Recognition of the toxin Doc by a series of nanobody mutants

The surface of the Eubacteriales toxin Doc covered by this nanobody has two parts. One is a largely polar helical face, set with glutamates, asparagines and lysines. The other is an adjoining loop that presents a threonine, a phenylalanine, a cysteine and a leucine. All structures and outcomes described here come from computational prediction, and none has been confirmed by experiment.

Target sequence: MKYITVDYILKLHARLIRTTGGTSGVRDLEILESSVENSKATFCGQDLYPTIESKCANICFNIIKNHAFVDGNKRTGIYVMLVLLEYNDIKIRFSQNELVNFAIDIASSKIDQENVVNWIKSHEKGTF

Starting nanobody sequence: QVQLVETGGGLVQPGGSLRLSCAASGFTFRGYVMGWARQVPGKGLEWVSYIGINGNGNYQSSVKGRFTISRDNAKSTVYLQMNSLKPEDTAVYYCARASYSRNIYARRGSVEYWGQGTQVTVSS

Structure prediction before any mutation:
Amino acid sequence: MKYITVDYILKLHARLIRTTGGTSGVRDLEILESSVENSKATFCGQDLYPTIESKCANICFNIIKNHAFVDGNKRTGIYVMLVLLEYNDIKIRFSQNELVNFAIDIASSKIDQENVVNWIKSHEKGTF
Amino acid sequence: QVQLVETGGGLVQPGGSLRLSCAASGFTFRGYVMGWARQVPGKGLEWVSYIGINGNGNYQSSVKGRFTISRDNAKSTVYLQMNSLKPEDTAVYYCARASYSRNIYARRGSVEYWGQGTQVTVSS
């Protein structure tokens, strides 16, 4: 899987705050780094997030739930996920309302990480 | 130095319950995926459960619905609640820290760390 850097995520977050409002700043840089790196975790020789969809879902879920930023965790988690999916040739389609409801559902614990994976898969465009 | 200490094992009858605890020290607990594996007599080591840094639990199919993993970041402790125990659950249970869960504190290809294990025996 192709990854983006933590530095790139910081720049992405700063742009999202400038364009959509909120308070800038990283609350916990260590947690932001862990939020990305945990998608690469192995345990007993097993890749814990074996698919691109599961890795992207894990990163999105971690950024939103662990509050790596002072503000804009929902927006950043979702946008990082979308960038990573595109970077890895996974095309998804969704409405604005679907995306907003999805982000709220993650943040409010209405859906778990497996549901995030399923959401990605259910919104994939056909493959050739 | 990383230390993981398991407690809570013992002898229990089929259908009984046990709660395993793993006290962790020597690292920033909240940033690591934690898990449980077991060594079943006559079989290799197999994973049982792991819990992500945000508290999401994952389970092997043979224990799903019977076992619950949880973590307490304030106490640097991970737990495994084992209900409806079966003789096939008899094993040495090991607490472990997953590898590669935190890039900023570990070299690439970081090593899993394991506790000493605790015996769970399910027998009449």

Residues are numbered sequentially along each chain, without an antibody numbering scheme. In the starting model, the nanobody's CDR1 and CDR2 lie against the helical face, while CDR3 and the framework residues W47 and W114 gather around T42, F43 and C44 of the Doc loop. Each mutant is made from the current lead, the best design up to that point, and is compared with it.

T28A, in CDR1, is predicted to be tolerated, with no real change in rank. The threonine only grazes Doc E30, whereas the alanine rests against it, and nanobody Y100 picks up a contact with Doc N38. These small adjustments bring no evident advantage, so the starting design remains the current lead.

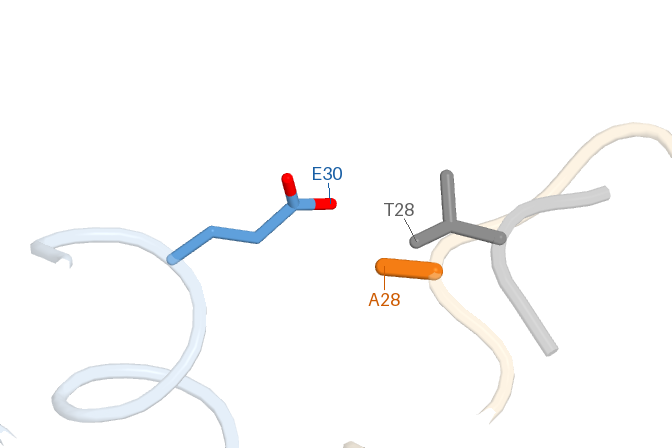
T28A beside Doc E30, with the old side chain in gray, the new one in orange and the target in blue. Only one of the repeated predictions is pictured each time, with dashes for its possible hydrogen bonds; the discussion ignores those that don't recur across predictions.

Y100H, in CDR3, is predicted to bind better. The tyrosine lies against Doc K40, but the histidine contacts S34 and E37 on the Doc helix and hydrogen bonds to its N38. A smaller ring that can both donate and accept hydrogen bonds plausibly suits this polar patch. The mutant becomes the current lead.

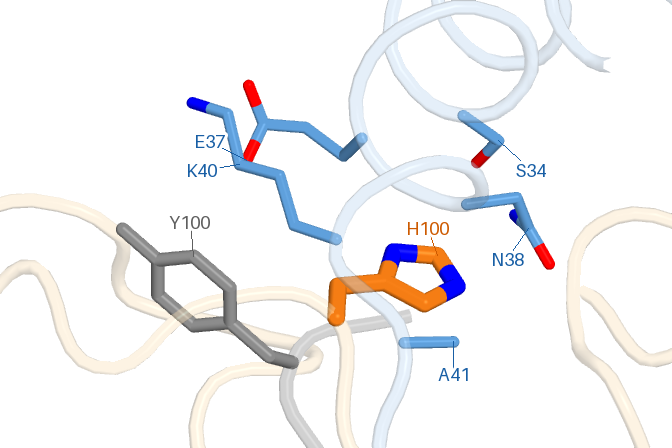
Y100H with Doc S34, E37, N38, K40 and A41.

G31L, in CDR1, is expected to enhance affinity. Glycine offers only a backbone hydrogen bond to Doc N38, while leucine lays a side chain across Doc E30, I31 and S34. The backbone of nanobody V33 gives up its hydrogen bond to Doc N38, but an aliphatic side chain against the helix appears to be worth that cost. L31 is carried forward with H100.

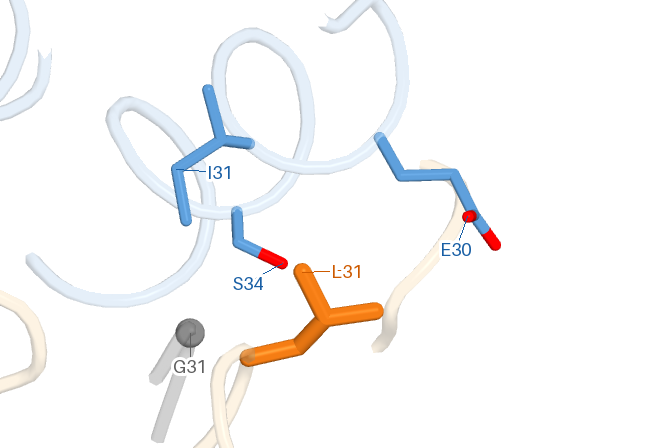
G31L with Doc E30, I31 and S34.

The CDR2 mutant Y50Q ranks worse. In the current lead the tyrosine touches both F43 and L48 of the Doc loop, and glutamine keeps only the contact with L48. A flexible, polar amide is probably a poor cover for the target's phenylalanine ring. Y50 is retained.

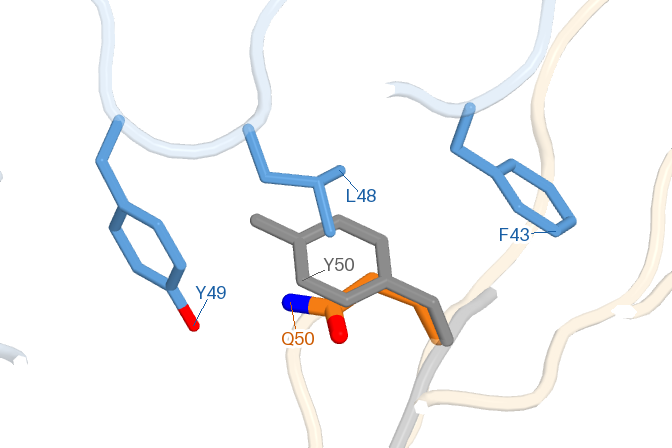
Y50Q with Doc F43, L48 and Y49.

L31K + S99M is expected to be a much weaker binder. The lysine contacts Doc E30 and bonds through its backbone to N38, but leaves the target's I31 and S34. In CDR3, methionine preserves the backbone pairing with Doc T42 yet lacks the hydroxyl for serine's other hydrogen bonds to that residue. Nanobody Y50 and E112 also lose contacts with the loop, although W47 gains a hydrogen bond to Doc Q46. Either mutation could be responsible, and neither is kept.

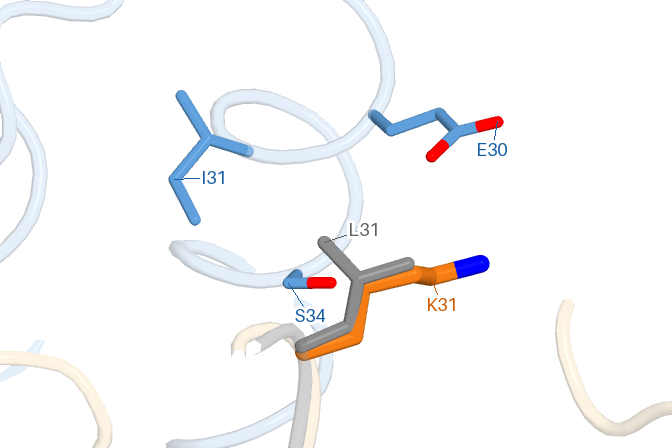
L31K with Doc E30, I31 and S34.

I53P + H100R is predicted to be advantageous. Where the histidine of the current lead simply rests on Doc E37, arginine forms a salt bridge with it and also reaches Doc S34. In CDR2, proline only skims the surface, giving up the isoleucine's packing against Doc S34, N38 and N62. Nanobody N54 trades Doc F61 and N62 for K65, and nanobody E112 settles against Doc T42. The new charge pair is an attractive explanation, but its effect cannot be separated from that of the proline. Both mutations join L31 in the current lead.

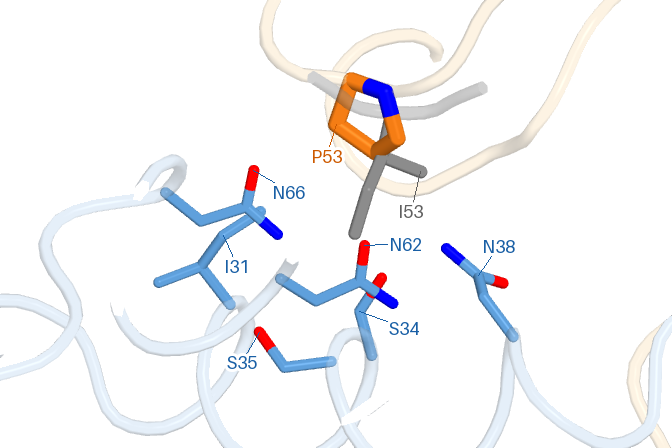
I53P with Doc I31, S34, S35, N38, N62 and N66.

G35W + G109L ranks far worse. The glycines make little or no contact, whereas the tryptophan meets Doc F43 and L48, and the CDR3 leucine lies against Doc E37 and K40 and pairs its backbone with the target's K40 and T42. The nanobody shifts on the surface, however, so that its L31 loses Doc S34 and N38 and its W47 loses Doc C44. The added bulk seems to buy new contacts at the expense of the overall fit, and both glycines stay.

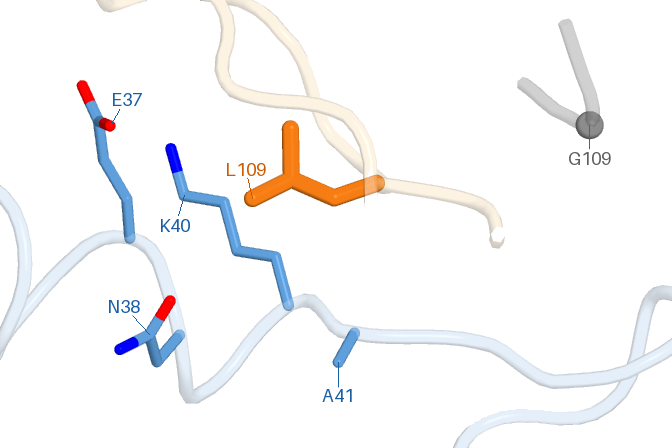
G109L with Doc E37, N38, K40 and A41, the previous nanobody superimposed on the new pose.

L31A leaves the ranking about where it was. Alanine keeps the backbone hydrogen bond to Doc N38 but loses the one to S34, along with the leucine's packing on the helix. Meanwhile the salt bridge to Doc E30 passes from nanobody R30 to R100. The full reach of leucine thus appears dispensable in this background, though with nothing gained the current lead keeps L31.

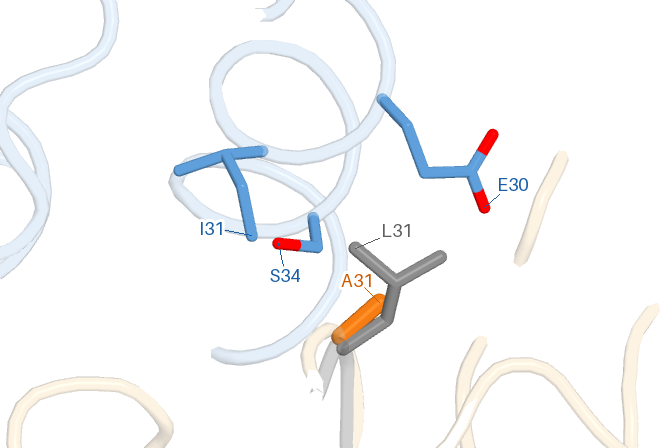
L31A with Doc E30, I31 and S34.

E112R, in CDR3, is predicted to be damaging. The glutamate nestles against Doc T42 and F43, hydrogen bonding to T42 and to the target backbone at F43, C44 and G45. Arginine makes no lasting contact, and nanobody S99 and Y50 lose part of their hold on the loop. A carboxylate is well suited to accepting hydrogen bonds from a run of backbone amides, a role that a positively charged donor presumably cannot fill. E112 stays.

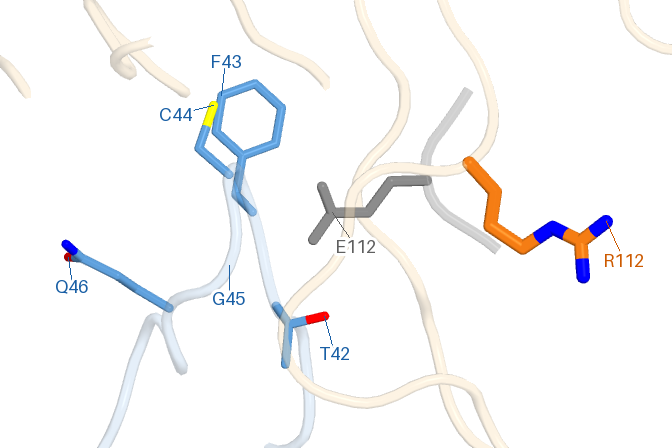
E112R with Doc T42, F43, C44, G45 and Q46.

With G35M + R100S, the nanobody is predicted to bind worse. Serine scarcely reaches Doc E37, and the salt bridge is gone. Methionine contacts Doc F43 and L48, but F43 exchanges its nanobody partners Y50 and A96 for A37 and L45, and nanobody W47 parts from Doc C44. Both the missing charge and crowding around the loop may contribute. The current lead is unchanged.

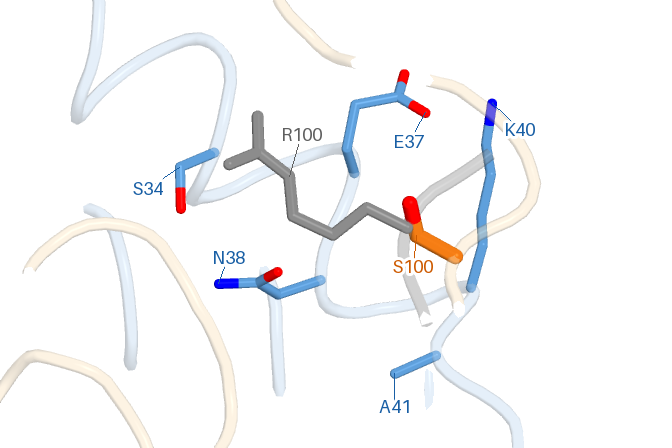
R100S with Doc S34, E37, N38, K40 and A41.

The CDR3 pair S99I + N103Y is expected to reduce affinity. Like methionine before it, isoleucine retains only the backbone pairing with Doc T42. Nanobody E112 also loses its hydrogen bond to T42, R100 its salt bridge to Doc E37, and Y50 its contact with Doc F43. Position 103 has no stable contact with the target in either form, so the loss of serine is the likelier cause, although it is not tested alone. Neither mutation is adopted.

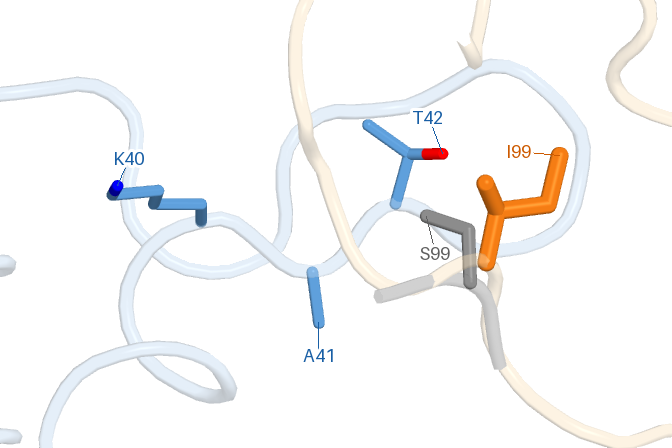
S99I with Doc K40, A41 and T42.

L31F is predicted to bind far worse. Phenylalanine touches the same Doc residues as leucine, E30, I31 and S34, but the backbone hydrogen bond to S34 disappears. So do the salt bridge from nanobody R30 to Doc E30 and the packing of nanobody E112 against Doc T42. The rigid ring may be too large for the site, though alanine sheds some of the same bonds without penalty, so the contacts explain the drop only in part. L31 remains.

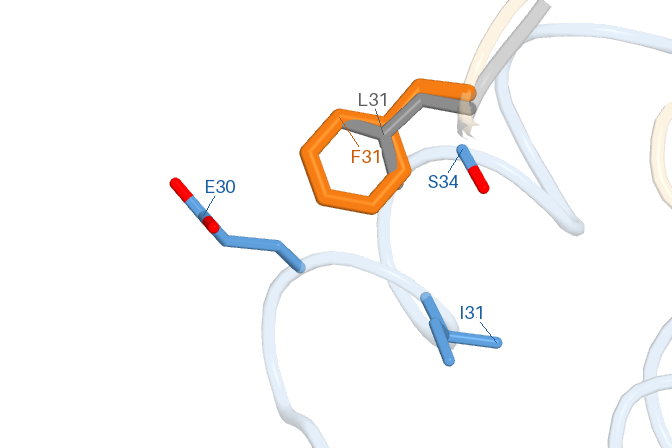
L31F with Doc E30, I31 and S34.

R102G + I104S is predicted to be tolerated, ranking level with the current lead. Neither CDR3 position engages the target consistently before or after mutation, which fits the neutral result despite the removal of a charge and a hydrophobic group. The pair is not carried forward.

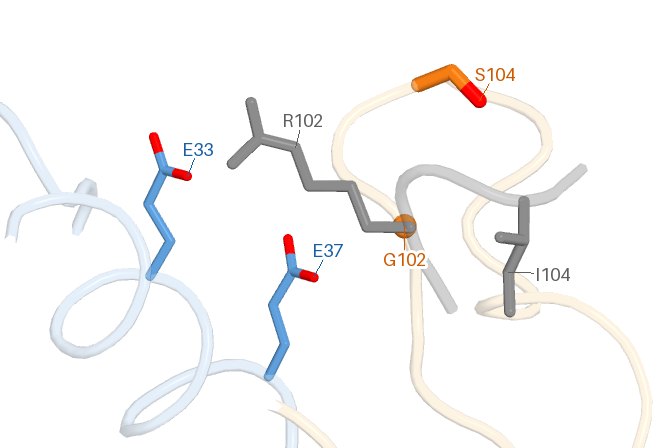
R102G + I104S with Doc E33 and E37.

R30L + R102Y is predicted to be severely damaging. The CDR1 arginine forms salt bridges with Doc D28 and E30, whereas leucine merely brushes Doc I31. The backbone bond from nanobody L31 to Doc S34 and the salt bridge from R100 to Doc E37 go as well. Since position 102 still makes no lasting contact, the loss of charge at position 30 is the more plausible cause, though no single mutant confirms it. Both arginines are retained.

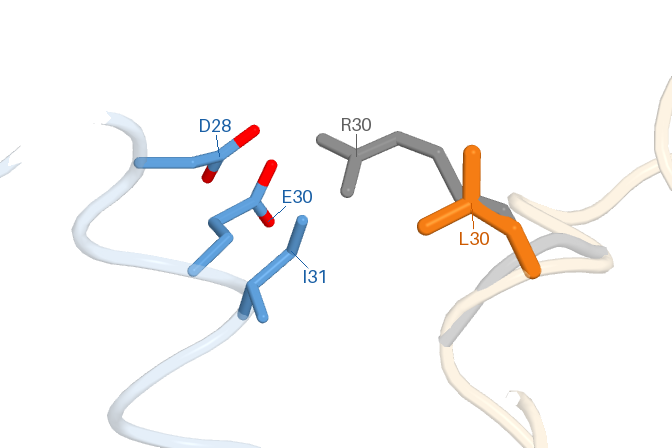
R30L with Doc D28, E30 and I31.

L31N is expected to be a far weaker binder. Asparagine hydrogen bonds to Doc E30 and still touches S34, but loses the contact with Doc I31 and the backbone bond to S34. Farther away, nanobody R100 loses its salt bridge to Doc E37, and E112 its packing against Doc T42. Because the smaller alanine is tolerated, lost packing alone is an unlikely explanation, and a polar amide may itself be unwelcome here. The leucine is kept.

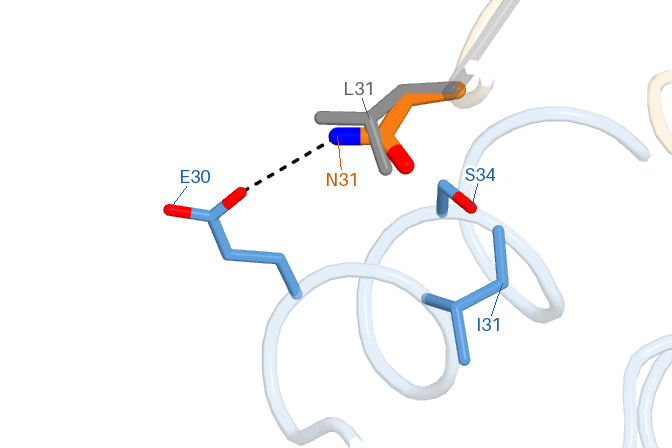
L31N with Doc E30, I31 and S34.

Y50L ranks about the same as the current lead. Leucine maintains the contact with Doc F43 while letting go of Doc L48, and nanobody W47 no longer touches Doc C44. An aromatic ring at position 50 therefore seems unnecessary, but the mutation offers no gain and is not adopted.

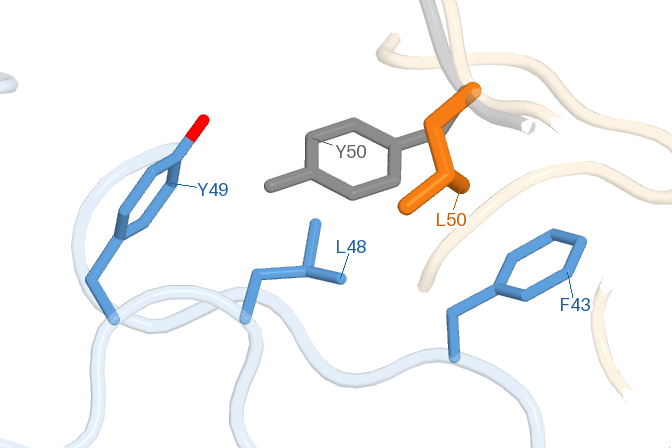
Y50L with Doc F43, L48 and Y49.

Y50T is expected to leave affinity essentially unchanged. Threonine likewise holds Doc F43 without L48, while nanobody R100 slips away from Doc S34. Tyrosine, leucine and threonine all reach F43 and rank alike, whereas glutamine reaches only L48 and ranks worse, suggesting that F43 is the partner that matters. The current lead keeps Y50.

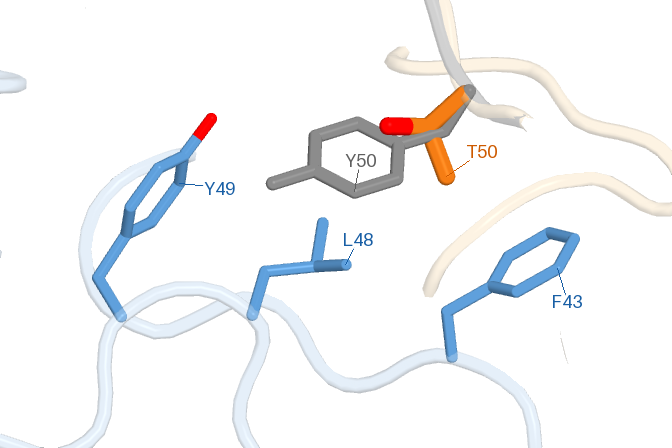
Y50T with Doc F43, L48 and Y49.

The best design of the series is G31L + I53P + Y100R relative to the starting nanobody. It ranks far better than the start, and its interface is predicted with confidence.

Final nanobody sequence: QVQLVETGGGLVQPGGSLRLSCAASGFTFRLYVMGWARQVPGKGLEWVSYIGPNGNGNYQSSVKGRFTISRDNAKSTVYLQMNSLKPEDTAVYYCARASRSRNIYARRGSVEYWGQGTQVTVSS

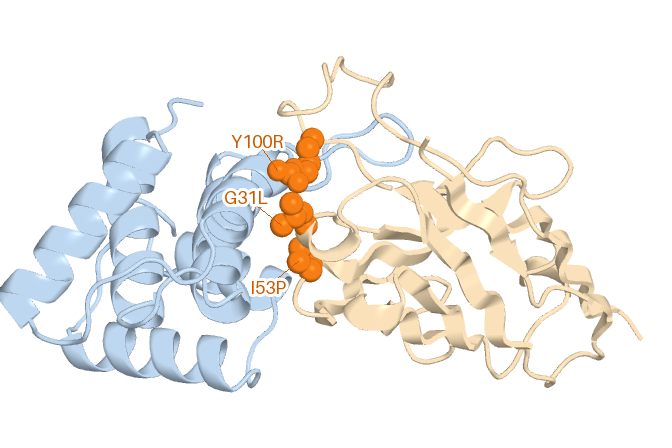
The final complex, with Doc in pale blue, the nanobody in pale orange and the side chains that differ from the start as orange spheres.

At the Doc loop, the predictions favor precise hydrogen bonding surrounded by nonpolar packing. Nanobody E112 supplies a carboxylate for the target backbone from F43 to G45, and S99 a small hydroxyl side chain for Doc T42. Nanobody W47, A96 and W114 enclose Doc F43 together with position 50, where tyrosine, leucine or threonine will serve. Along the helical face and its edge, the predictions favor arginine at nanobody position 30 opposite Doc D28 and E30, and arginine at 100 opposite Doc E37, the latter in company with proline at 53. Position 31 does best with a small or medium aliphatic residue, alanine or leucine.

The changes to avoid in the nanobody, on the same computed evidence, are charge reversal at 112, phenylalanine or asparagine at 31, and glutamine at 50. Paired mutations also caution against removing either interface arginine, replacing S99 with a hydrophobic residue, or adding bulk at G35 and G109, where extra contacts come with a poorer predicted fit.